Mutational analysis of a minibinder against the L-lactate dehydrogenase operon regulatory protein

The starting design is a 70-residue minibinder that lays two helices across a largely helical face of its target, the bacterial L-lactate dehydrogenase operon regulatory protein. All structures described here are computed, as are the effects of mutations on the interface; none is measured.

Target sequence: MNDVKLSPIRAPKNSDLLARELRRRILDGALEPGMPLPAERELMAQTGLSRGSVREALRILETESLVRTRPGRLGGTVASRPDDQSMHRSVSLFVGGRGISLLSLLQTREAVEPSLAALAAQNRTAAELQNLIDVTRRVEEAFADVPHFLRENVNWHCAIADASHNELLRAFMLSIANLVYKASAIENFATEDVRHTVIRAHRRILAAITEKDAEAANRRMARHLAALSAACKKFPNAPLVIEV

Starting binder sequence: LKKIIELLNILYISHIMLSIEFKKLLKKAGGNKKIRKELSKIRHKAYKIFVKVDDELEKKYNKERKREKS

The predicted pose of the binder on its target:
Amino acid sequence: MNDVKLSPIRAPKNSDLLARELRRRILDGALEPGMPLPAERELMAQTGLSRGSVREALRILETESLVRTRPGRLGGTVASRPDDQSMHRSVSLFVGGRGISLLSLLQTREAVEPSLAALAAQNRTAAELQNLIDVTRRVEEAFADVPHFLRENVNWHCAIADASHNELLRAFMLSIANLVYKASAIENFATEDVRHTVIRAHRRILAAITEKDAEAANRRMARHLAALSAACKKFPNAPLVIEV
Amino acid sequence: LKKIIELLNILYISHIMLSIEFKKLLKKAGGNKKIRKELSKIRHKAYKIFVKVDDELEKKYNKERKREKS
């Protein structure tokens, strides 16, 4: 027979209530990025809350990247918004903490990047296309220098994500791309033959984006990533250890 | 159109898999220069075939896609 034990019923803490209100104002724009929050004394006066509750509310918001401490003599707390680094940090902790494998990262890319390539074909500007042409060339030029090749490969996928004009998918895939780079370098995944195939696939995808052919861009990216995932299955499926 | 897409997908997967097997064969050949030279020749031929088949299938896909749209 299982004994049922109840935890104490908990009302929201005053620090959580203050954090919620400040969060709301930051997210709705009433507290714009860079705008100073009221000092702790003023927050205490306005809310009637203890110093400890106010400090705890600010710590919660700082953990969420919604405020930061200004350096130097100006001091104090200012409103901010999560940036790409905040997304990357959260994703890296999840991947490292759960031991997510390179294969899982590549399968995630297979689910998403073909659609990013299709969007890039539809939405790219002339400047974004020129950047993609330039980075495609830099990947090819880095052929003999594997670490350089891998960095330019990340830049290549980032250029496609930029040209897609989907900010959320871009931020997520940039976070994944950095993790794939680190895993690929560790496992010596980018053999000479893999790099030749990558370069050919990049040229095919670039041609589709140049022509604004969304169907071809999707198909060619999916083919590219499926081949890499198939190759990855030949390596041990080890957990990824990431230093943040 | 679906059949050509499937062939291209198989082509790319098969080429990558074959290239991994060539790397294993080269490691097993060790310092045997004659065997390594022959394996490298076959590897280069396999890449050339991959390129030719990729080009031919892409051309065929584009031709069939235009015909179906007209």

The binder's first helix supplies mostly packing contacts. Its Ile5, Leu8 and Tyr12 lie along target Arg219 and Arg223, while Ile13, Ile16, Met17 and Ile20 cover a patch that includes target Val194, Thr197, Ala227, Ala230 and Ala231. The second helix supplies the salt bridges. Its acidic Asp54, Asp55 and Glu58 face a cluster of target arginines, and its Arg43 and Arg65 reach acidic target residues on either side. Each round tests mutations on the parent sequence, meaning the best design up to that point.

Round 1 introduces E58F in the second helix, and predicted affinity falls sharply. In the parent, binder Glu58 rests against target Arg204 and forms salt bridges with Arg219, Arg220 and Arg223. Phenylalanine offers this strongly positive site no countercharge, which probably accounts for the loss. The variant cannot be placed reliably on the target, so its own contacts are unknown, and it is discarded.

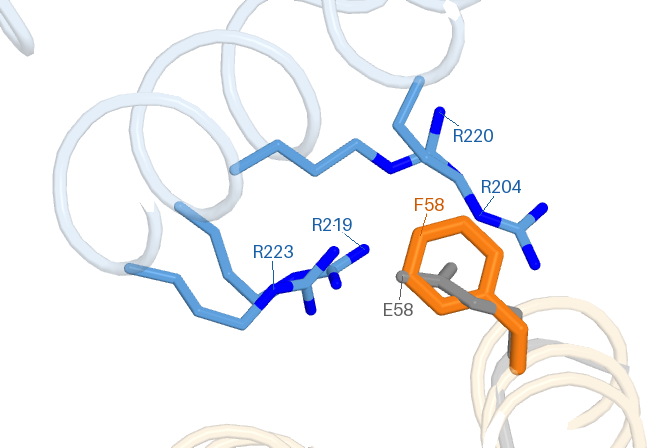
E58F laid onto the parent's pose near target Arg204, Arg219, Arg220 and Arg223, with the old side chain in gray, the new one in orange and target residues in blue. In every panel, a dashed line is a polar contact in that particular model; the text follows the consensus of the predictions, so the two can differ.

In round 2, I16V is predicted to be tolerated, with no clear gain. Binder Ile16, in the first helix, contacts target Val194, Thr197 and Ala231, whereas the shorter valine sits against Ala227. This fairly nonpolar patch seems able to accommodate a slightly smaller aliphatic side chain. The parent keeps Ile16.

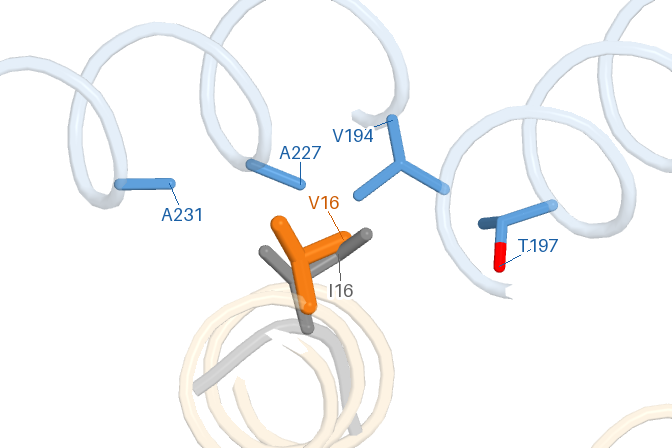
I16V with target Val194, Thr197, Ala227 and Ala231.

Y12N, in round 3, is predicted to be severely damaging. Binder Tyr12 spans target Thr197 and Arg223 from the first helix, and with asparagine there the model finds no dependable binding arrangement. A small polar side chain presumably cannot replace the broad packing surface of the ring. Tyr12 stays.

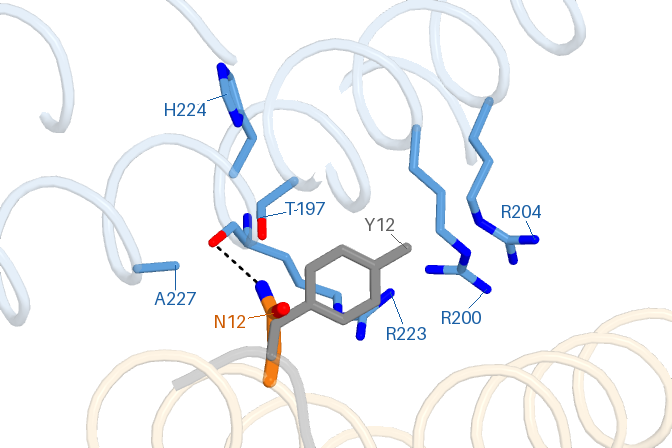
Y12N among target Thr197, Arg200, Arg204, Arg223, His224 and Ala227.

Round 4 tests F50Q, and predicted affinity falls steeply. Binder Phe50, in the second helix, lies against target Arg200, an arginine that also pairs with binder Asp54 and Asp55. Aromatic rings pack well along arginine side chains, and the flexible, polar glutamine may fail to give that support. The variant's position on the target is too uncertain to confirm this, and the mutation is dropped.

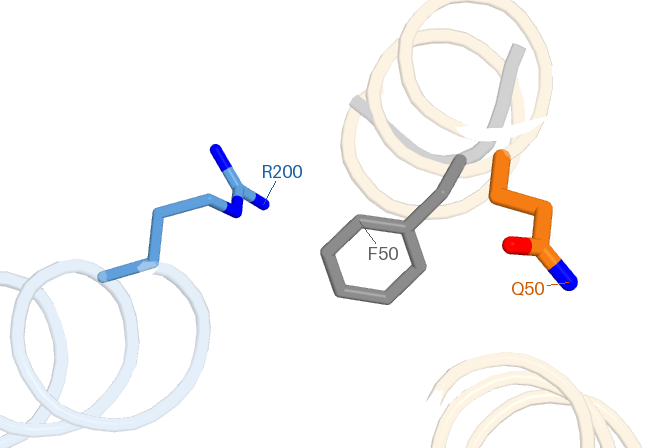
F50Q beside target Arg200.

Round 5 combines I16D, R43N, E58K and R65E, a set predicted to be highly damaging. No trustworthy complex emerges, but the parent's contacts suggest several causes. I16D puts a charge on the patch around target Val194, and R43N removes the charge that pairs with target Glu192 and Asp193. E58K brings a positive group to the arginine cluster, while R65E brings a negative one to target Asp213 and Glu215. The share of each mutation cannot be separated, and none is kept.

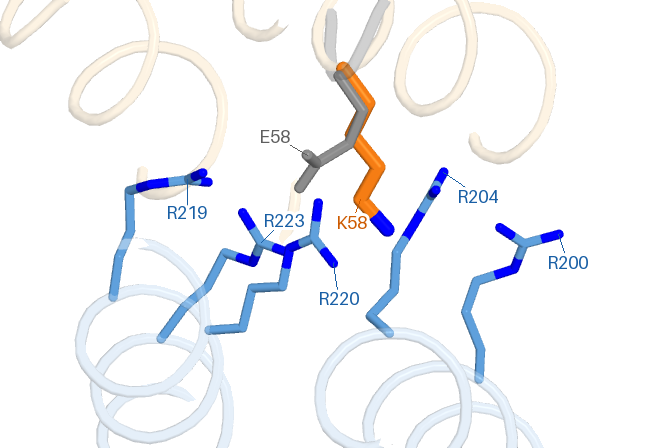
E58K laid onto the parent's pose, with target Arg200, Arg204, Arg219, Arg220 and Arg223.

With K23R in round 6, predicted affinity is essentially unchanged. Binder Lys23, in the first helix, touches Thr191 in a target loop. Arginine preserves both the charge and this contact, and adds a hydrogen bond to the backbone of target Asn188. Elsewhere, binder Arg65 comes close to the similarly charged target Arg219. The added bond yields no evident net benefit, so Lys23 remains.

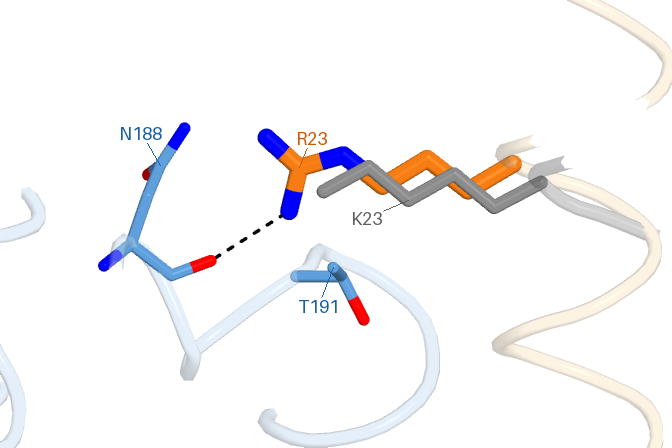
K23R with target Asn188 and Thr191.

Round 7 applies Y12E, K23Q, Y47P and F50S together, and predicted affinity falls far below that of the parent sequence. The variant, which has no well-defined placement, lacks the aromatic rings that meet target Thr197 and Arg223 (binder Tyr12), His196 (binder Tyr47) and Arg200 (binder Phe50). Proline may also distort the second helix, and K23Q alters the side chain next to target Thr191. The result agrees with rounds 3 and 4, although it singles out no one mutation. The set is rejected.

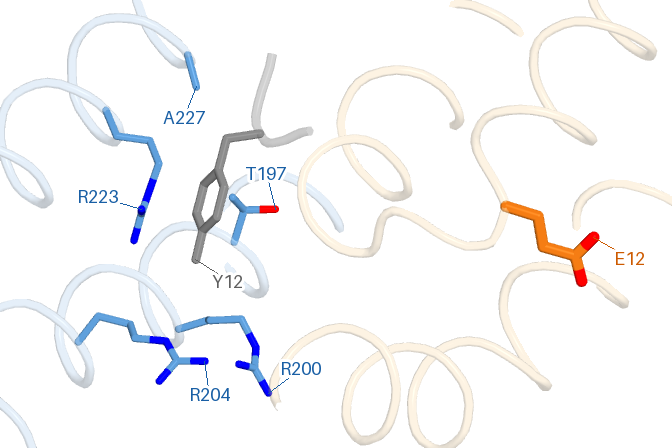
Y12E laid onto the parent's pose, with target Thr197, Arg200, Arg204, Arg223 and Ala227.

In round 8, the first-helix mutations I5F, L8A, Y12W and M17I are predicted to be tolerated as a group, leaving the design about level with its parent. Binder Phe5 and Ala8 still meet target Arg219 and Arg223, respectively. Trp12 retains the tyrosine's contacts and extends to target Arg200 and Ala201, whereas Ile17 keeps target Lys234 but loses Ala230. Binder Asn9 also gains a hydrogen bond to target Arg223. Gains and losses may offset each other, but position 12 appears to accept another large aromatic residue in this setting. The parent is unchanged.

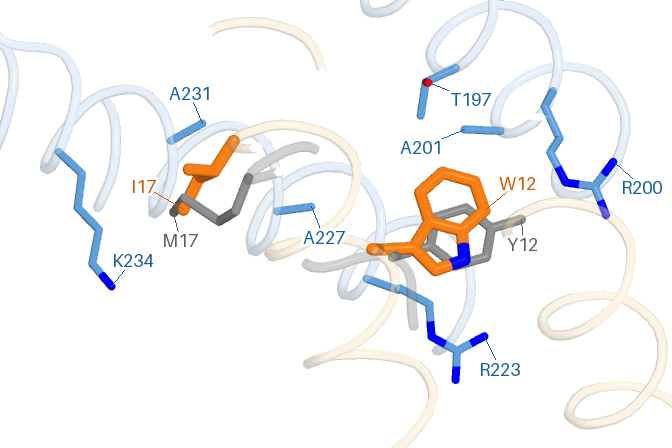
Y12W and M17I with target Thr197, Arg200, Ala201, Arg223, Ala227, Ala231 and Lys234.

Round 9 makes the single mutation I5Y, and predicted affinity falls. Tyrosine lies against target Arg219 just as isoleucine does, but contacts shift along the first helix. Binder Leu8 and Tyr12 gain interactions around target Arg223, His224 and Ala227, while binder Ile16, Ser19 and Ile20 lose their respective contacts with target Ala231, Asp193 and Lys234. One reading is that the helix settles differently, at the expense of its far end. Bulk alone is a doubtful explanation, since phenylalanine at this position is part of the tolerated set in round 8. I5Y is not retained.

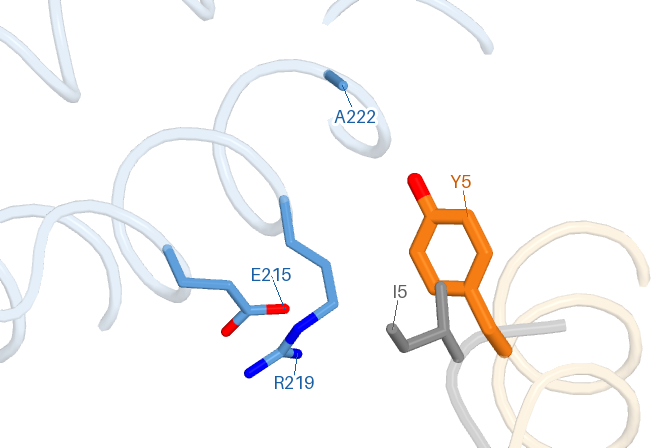
I5Y near target Glu215, Arg219 and Ala222.

L8A, tested alone in round 10, leaves predicted affinity about where it was. Alanine still reaches target Arg223, so the rest of the leucine side chain seems dispensable. Nearby, binder Asn9 forms a hydrogen bond to Arg223, and binder Glu58 exchanges its salt bridge with that arginine for one with target Arg204. The parent sequence keeps Leu8.

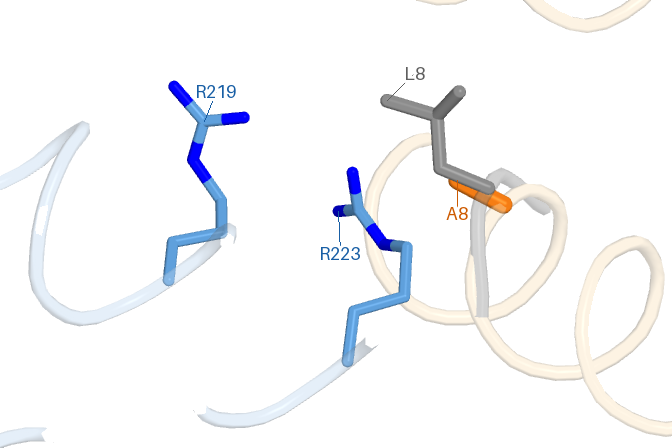
L8A with target Arg219 and Arg223.

Round 11 makes the single mutation I5N, and predicted affinity rises. Binder Asn5 maintains the isoleucine's contact with target Arg219 and adds a hydrogen bond to Arg223, which a hydrocarbon side chain cannot form. Hydrogen bonds also appear from binder Asn9 to target Arg223 and from binder Tyr61 to target Arg219, although binder Arg65 now lies near the positive charge of Arg219. A small amide plausibly suits this arginine-rich edge because it can both pack and accept a hydrogen bond. The Asn9 bond is unlikely to be the whole cause, since it also forms without benefit in rounds 8 and 10. The I5N variant becomes the parent sequence.

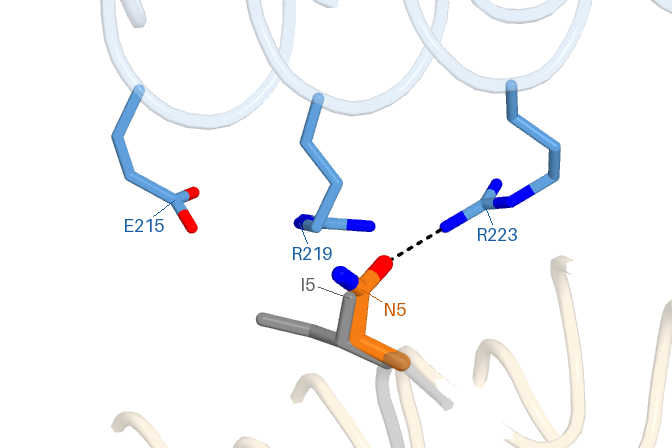
I5N near target Glu215, Arg219 and Arg223.

In round 12, R65Y is predicted to be damaging. Binder Arg65, near the end of the second helix, forms salt bridges with target Asp213 and Glu215, whereas tyrosine only grazes Glu215. Binder Phe50 also loses contact with target Arg200, and binder Lys24 approaches the like-charged target Lys234. The salt bridges appear to be worth more than any relief from repulsion by target Arg219, and Arg65 is kept.

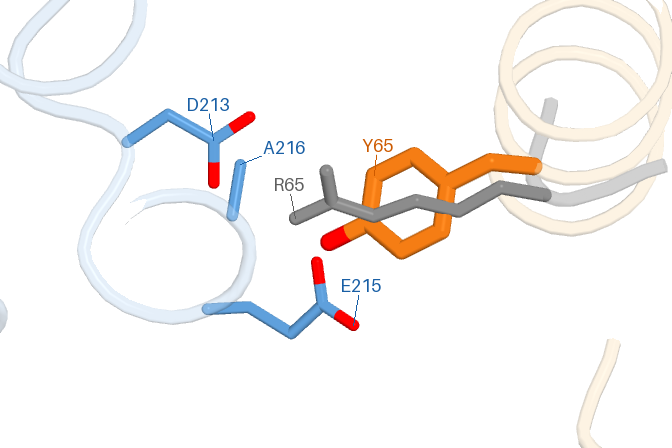
R65Y with target Asp213, Glu215 and Ala216.

Predicted affinity holds steady with I16L in round 13. Leucine retains the isoleucine's contacts with target Val194, Thr197 and Ala231 and also reaches Ala227 and Leu228. Taken with round 2, this suggests that binder position 16 accepts aliphatic side chains of several shapes, and that touching more of the target does not necessarily help. The mutation is not carried forward.

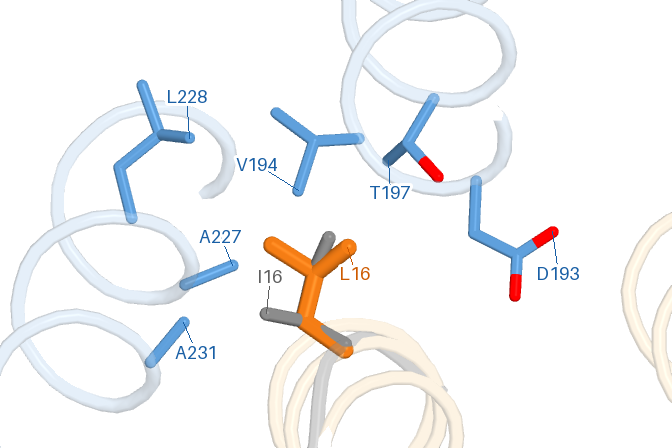
I16L among target Asp193, Val194, Thr197, Ala227, Leu228 and Ala231.

Round 14 brings together E21D, Y61F, N62L and R65K, and predicted affinity falls. Binder Asp21 preserves a salt bridge with target Lys234, and Lys65 preserves those with target Asp213 and Glu215, though without the arginine's packing against Glu215. Binder Phe61 still lies on target Arg219 but lacks the tyrosine's hydrogen bonds to Glu215 and Arg219. Leu62 gives up a marginal contact with target Arg220, and binder Glu58 loses its salt bridge to target Arg223. A thinner polar network is the likely cause, though no mutation is isolated. The parent stays as it is.

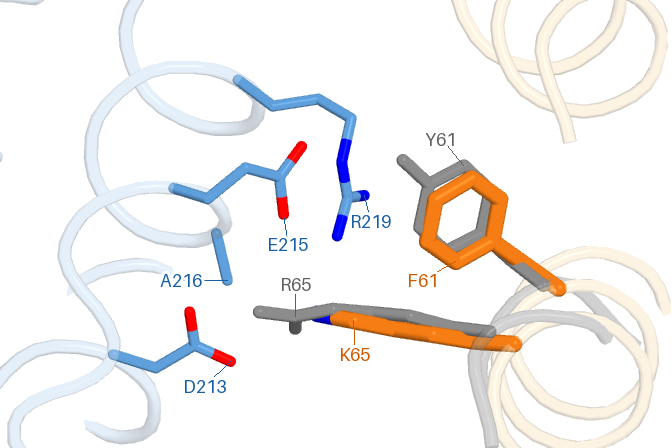
R65K and Y61F with target Asp213, Glu215, Ala216 and Arg219.

Y61K, in round 15, is predicted to be strongly damaging. Binder Tyr61 packs against target Arg219 and hydrogen-bonds to both it and Glu215. Lysine removes the ring and its hydroxyl and would put a positive charge beside Arg219. Either change could matter, but the modelled complex is too uncertain to distinguish them. Tyr61 is retained.

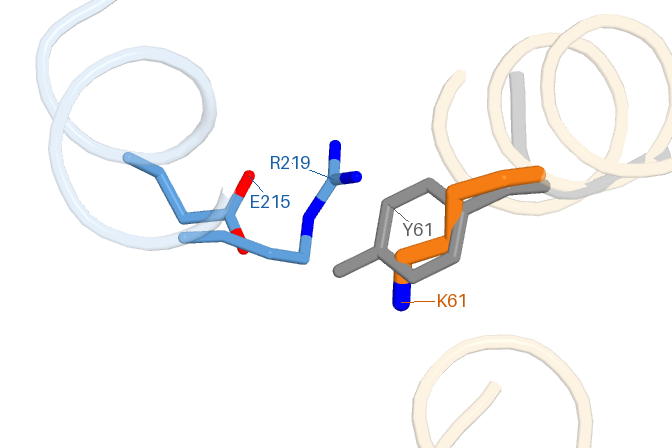
Y61K beside target Glu215 and Arg219.

Round 16 tests E58Y, and predicted affinity falls by a wide margin. As with phenylalanine in round 1, no convincing bound arrangement is found. A hydroxyl on the ring apparently cannot stand in for the carboxylate that pairs with target Arg219, Arg220 and Arg223. Both results point to a need for negative charge, poor accommodation of a ring, or both. The parent keeps Glu58.

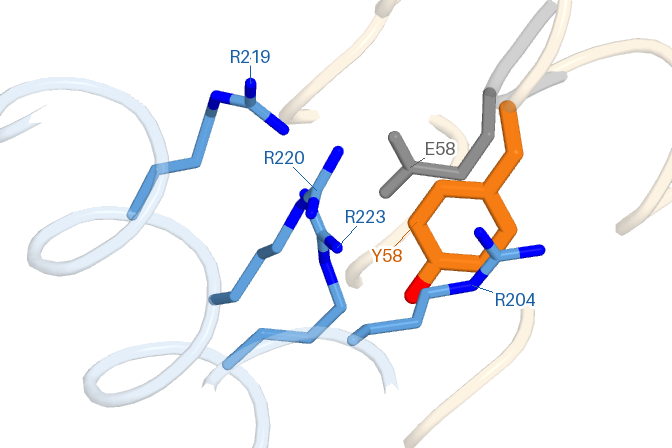
E58Y laid onto the parent's pose, with target Arg204, Arg219, Arg220 and Arg223.

Round 17 combines S19A, I20L, S40N and I42A, a set predicted to be advantageous. Binder Leu20 keeps the isoleucine's contact with target Ala231 and trades Lys234 for Phe189, a good nonpolar partner for leucine. Where binder Ser19 rests on target Asp193, Ala19 only brushes Thr191, Asp193 and Val194. Binder His15 and Phe50 both gain packing against target Thr197, while Ile16 loses Ala231. Binder positions 40 and 42, in the second helix, make no lasting contact with the target before or after. Repacking around target Phe189 and Thr197 may explain the gain, but the credit belongs to the whole set, which enters the parent sequence.

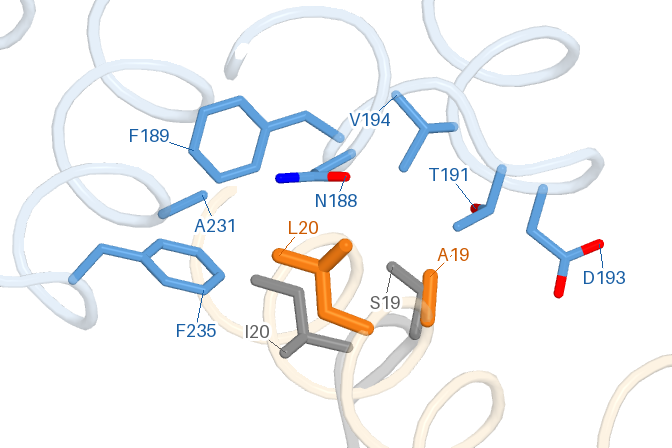
I20L and S19A with target Asn188, Phe189, Thr191, Asp193, Val194, Ala231 and Phe235.

In round 18, I13V is predicted to be tolerated but brings no improvement. Valine covers target Ala227 and Ala230 as isoleucine does, suggesting that the extra carbon contributes little. Elsewhere, binder Glu58 gains a salt bridge with target Arg204, and binder Phe50 loses contact with target Arg200. Ile13 remains.

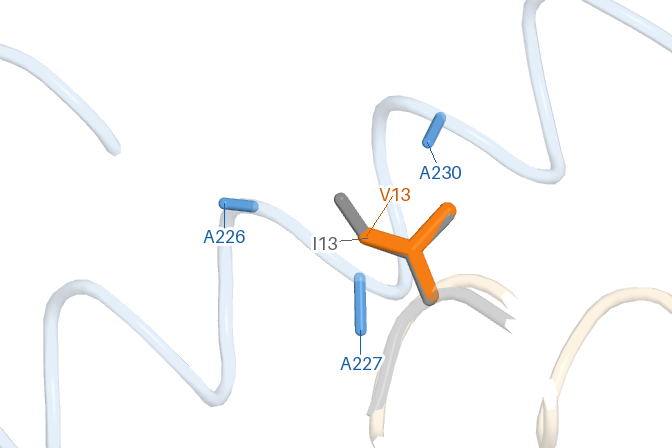
I13V with target Ala226, Ala227 and Ala230.

The best design overall is that of round 17, which differs from the start by I5N, S19A, I20L, S40N and I42A. Its predicted affinity is far above that of the starting design, and its interface is modelled with confidence.

Final binder sequence: LKKINELLNILYISHIMLALEFKKLLKKAGGNKKIRKELNKARHKAYKIFVKVDDELEKKYNKERKREKS

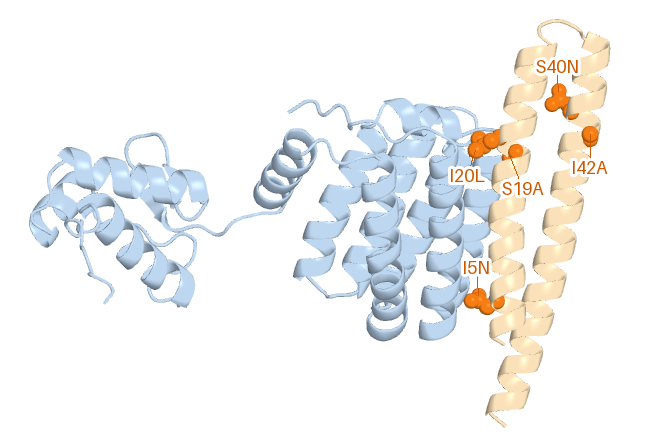
The whole final complex, with the target in pale blue, the binder in pale orange and side chains that differ from the start as orange spheres.

For this target, the predictions favor a binder that matches the charge pattern of the site and supports it with aromatic packing. Binder Glu58, accompanied by the untested Asp54 and Asp55, supplies negative charge to the target's arginine cluster. Binder Arg65 supplies positive charge to target Asp213 and Glu215, and Arg43, changed only within a group, does the same for target Glu192 and Asp193. The preferred rings are a large aromatic at binder position 12, phenylalanine at 50 and a hydrogen-bonding tyrosine at 61.

Along the binder's first helix, the predictions favor asparagine at position 5, within reach of target Arg223, and aliphatic residues at 13, 16 and 20. Exact shape seems to matter little at 13 and 16, while Leu20, facing target Phe189, and Ala19 are supported as part of a combination. The changes to avoid, by these predictions, are an aromatic residue in place of Glu58 or Arg65, tyrosine at position 5, and polar or charged replacements for the rings at 12, 50 and 61. Charge reversals opposite the target's charged patches and proline within a helix also look unfavorable, although they are tested only alongside other mutations.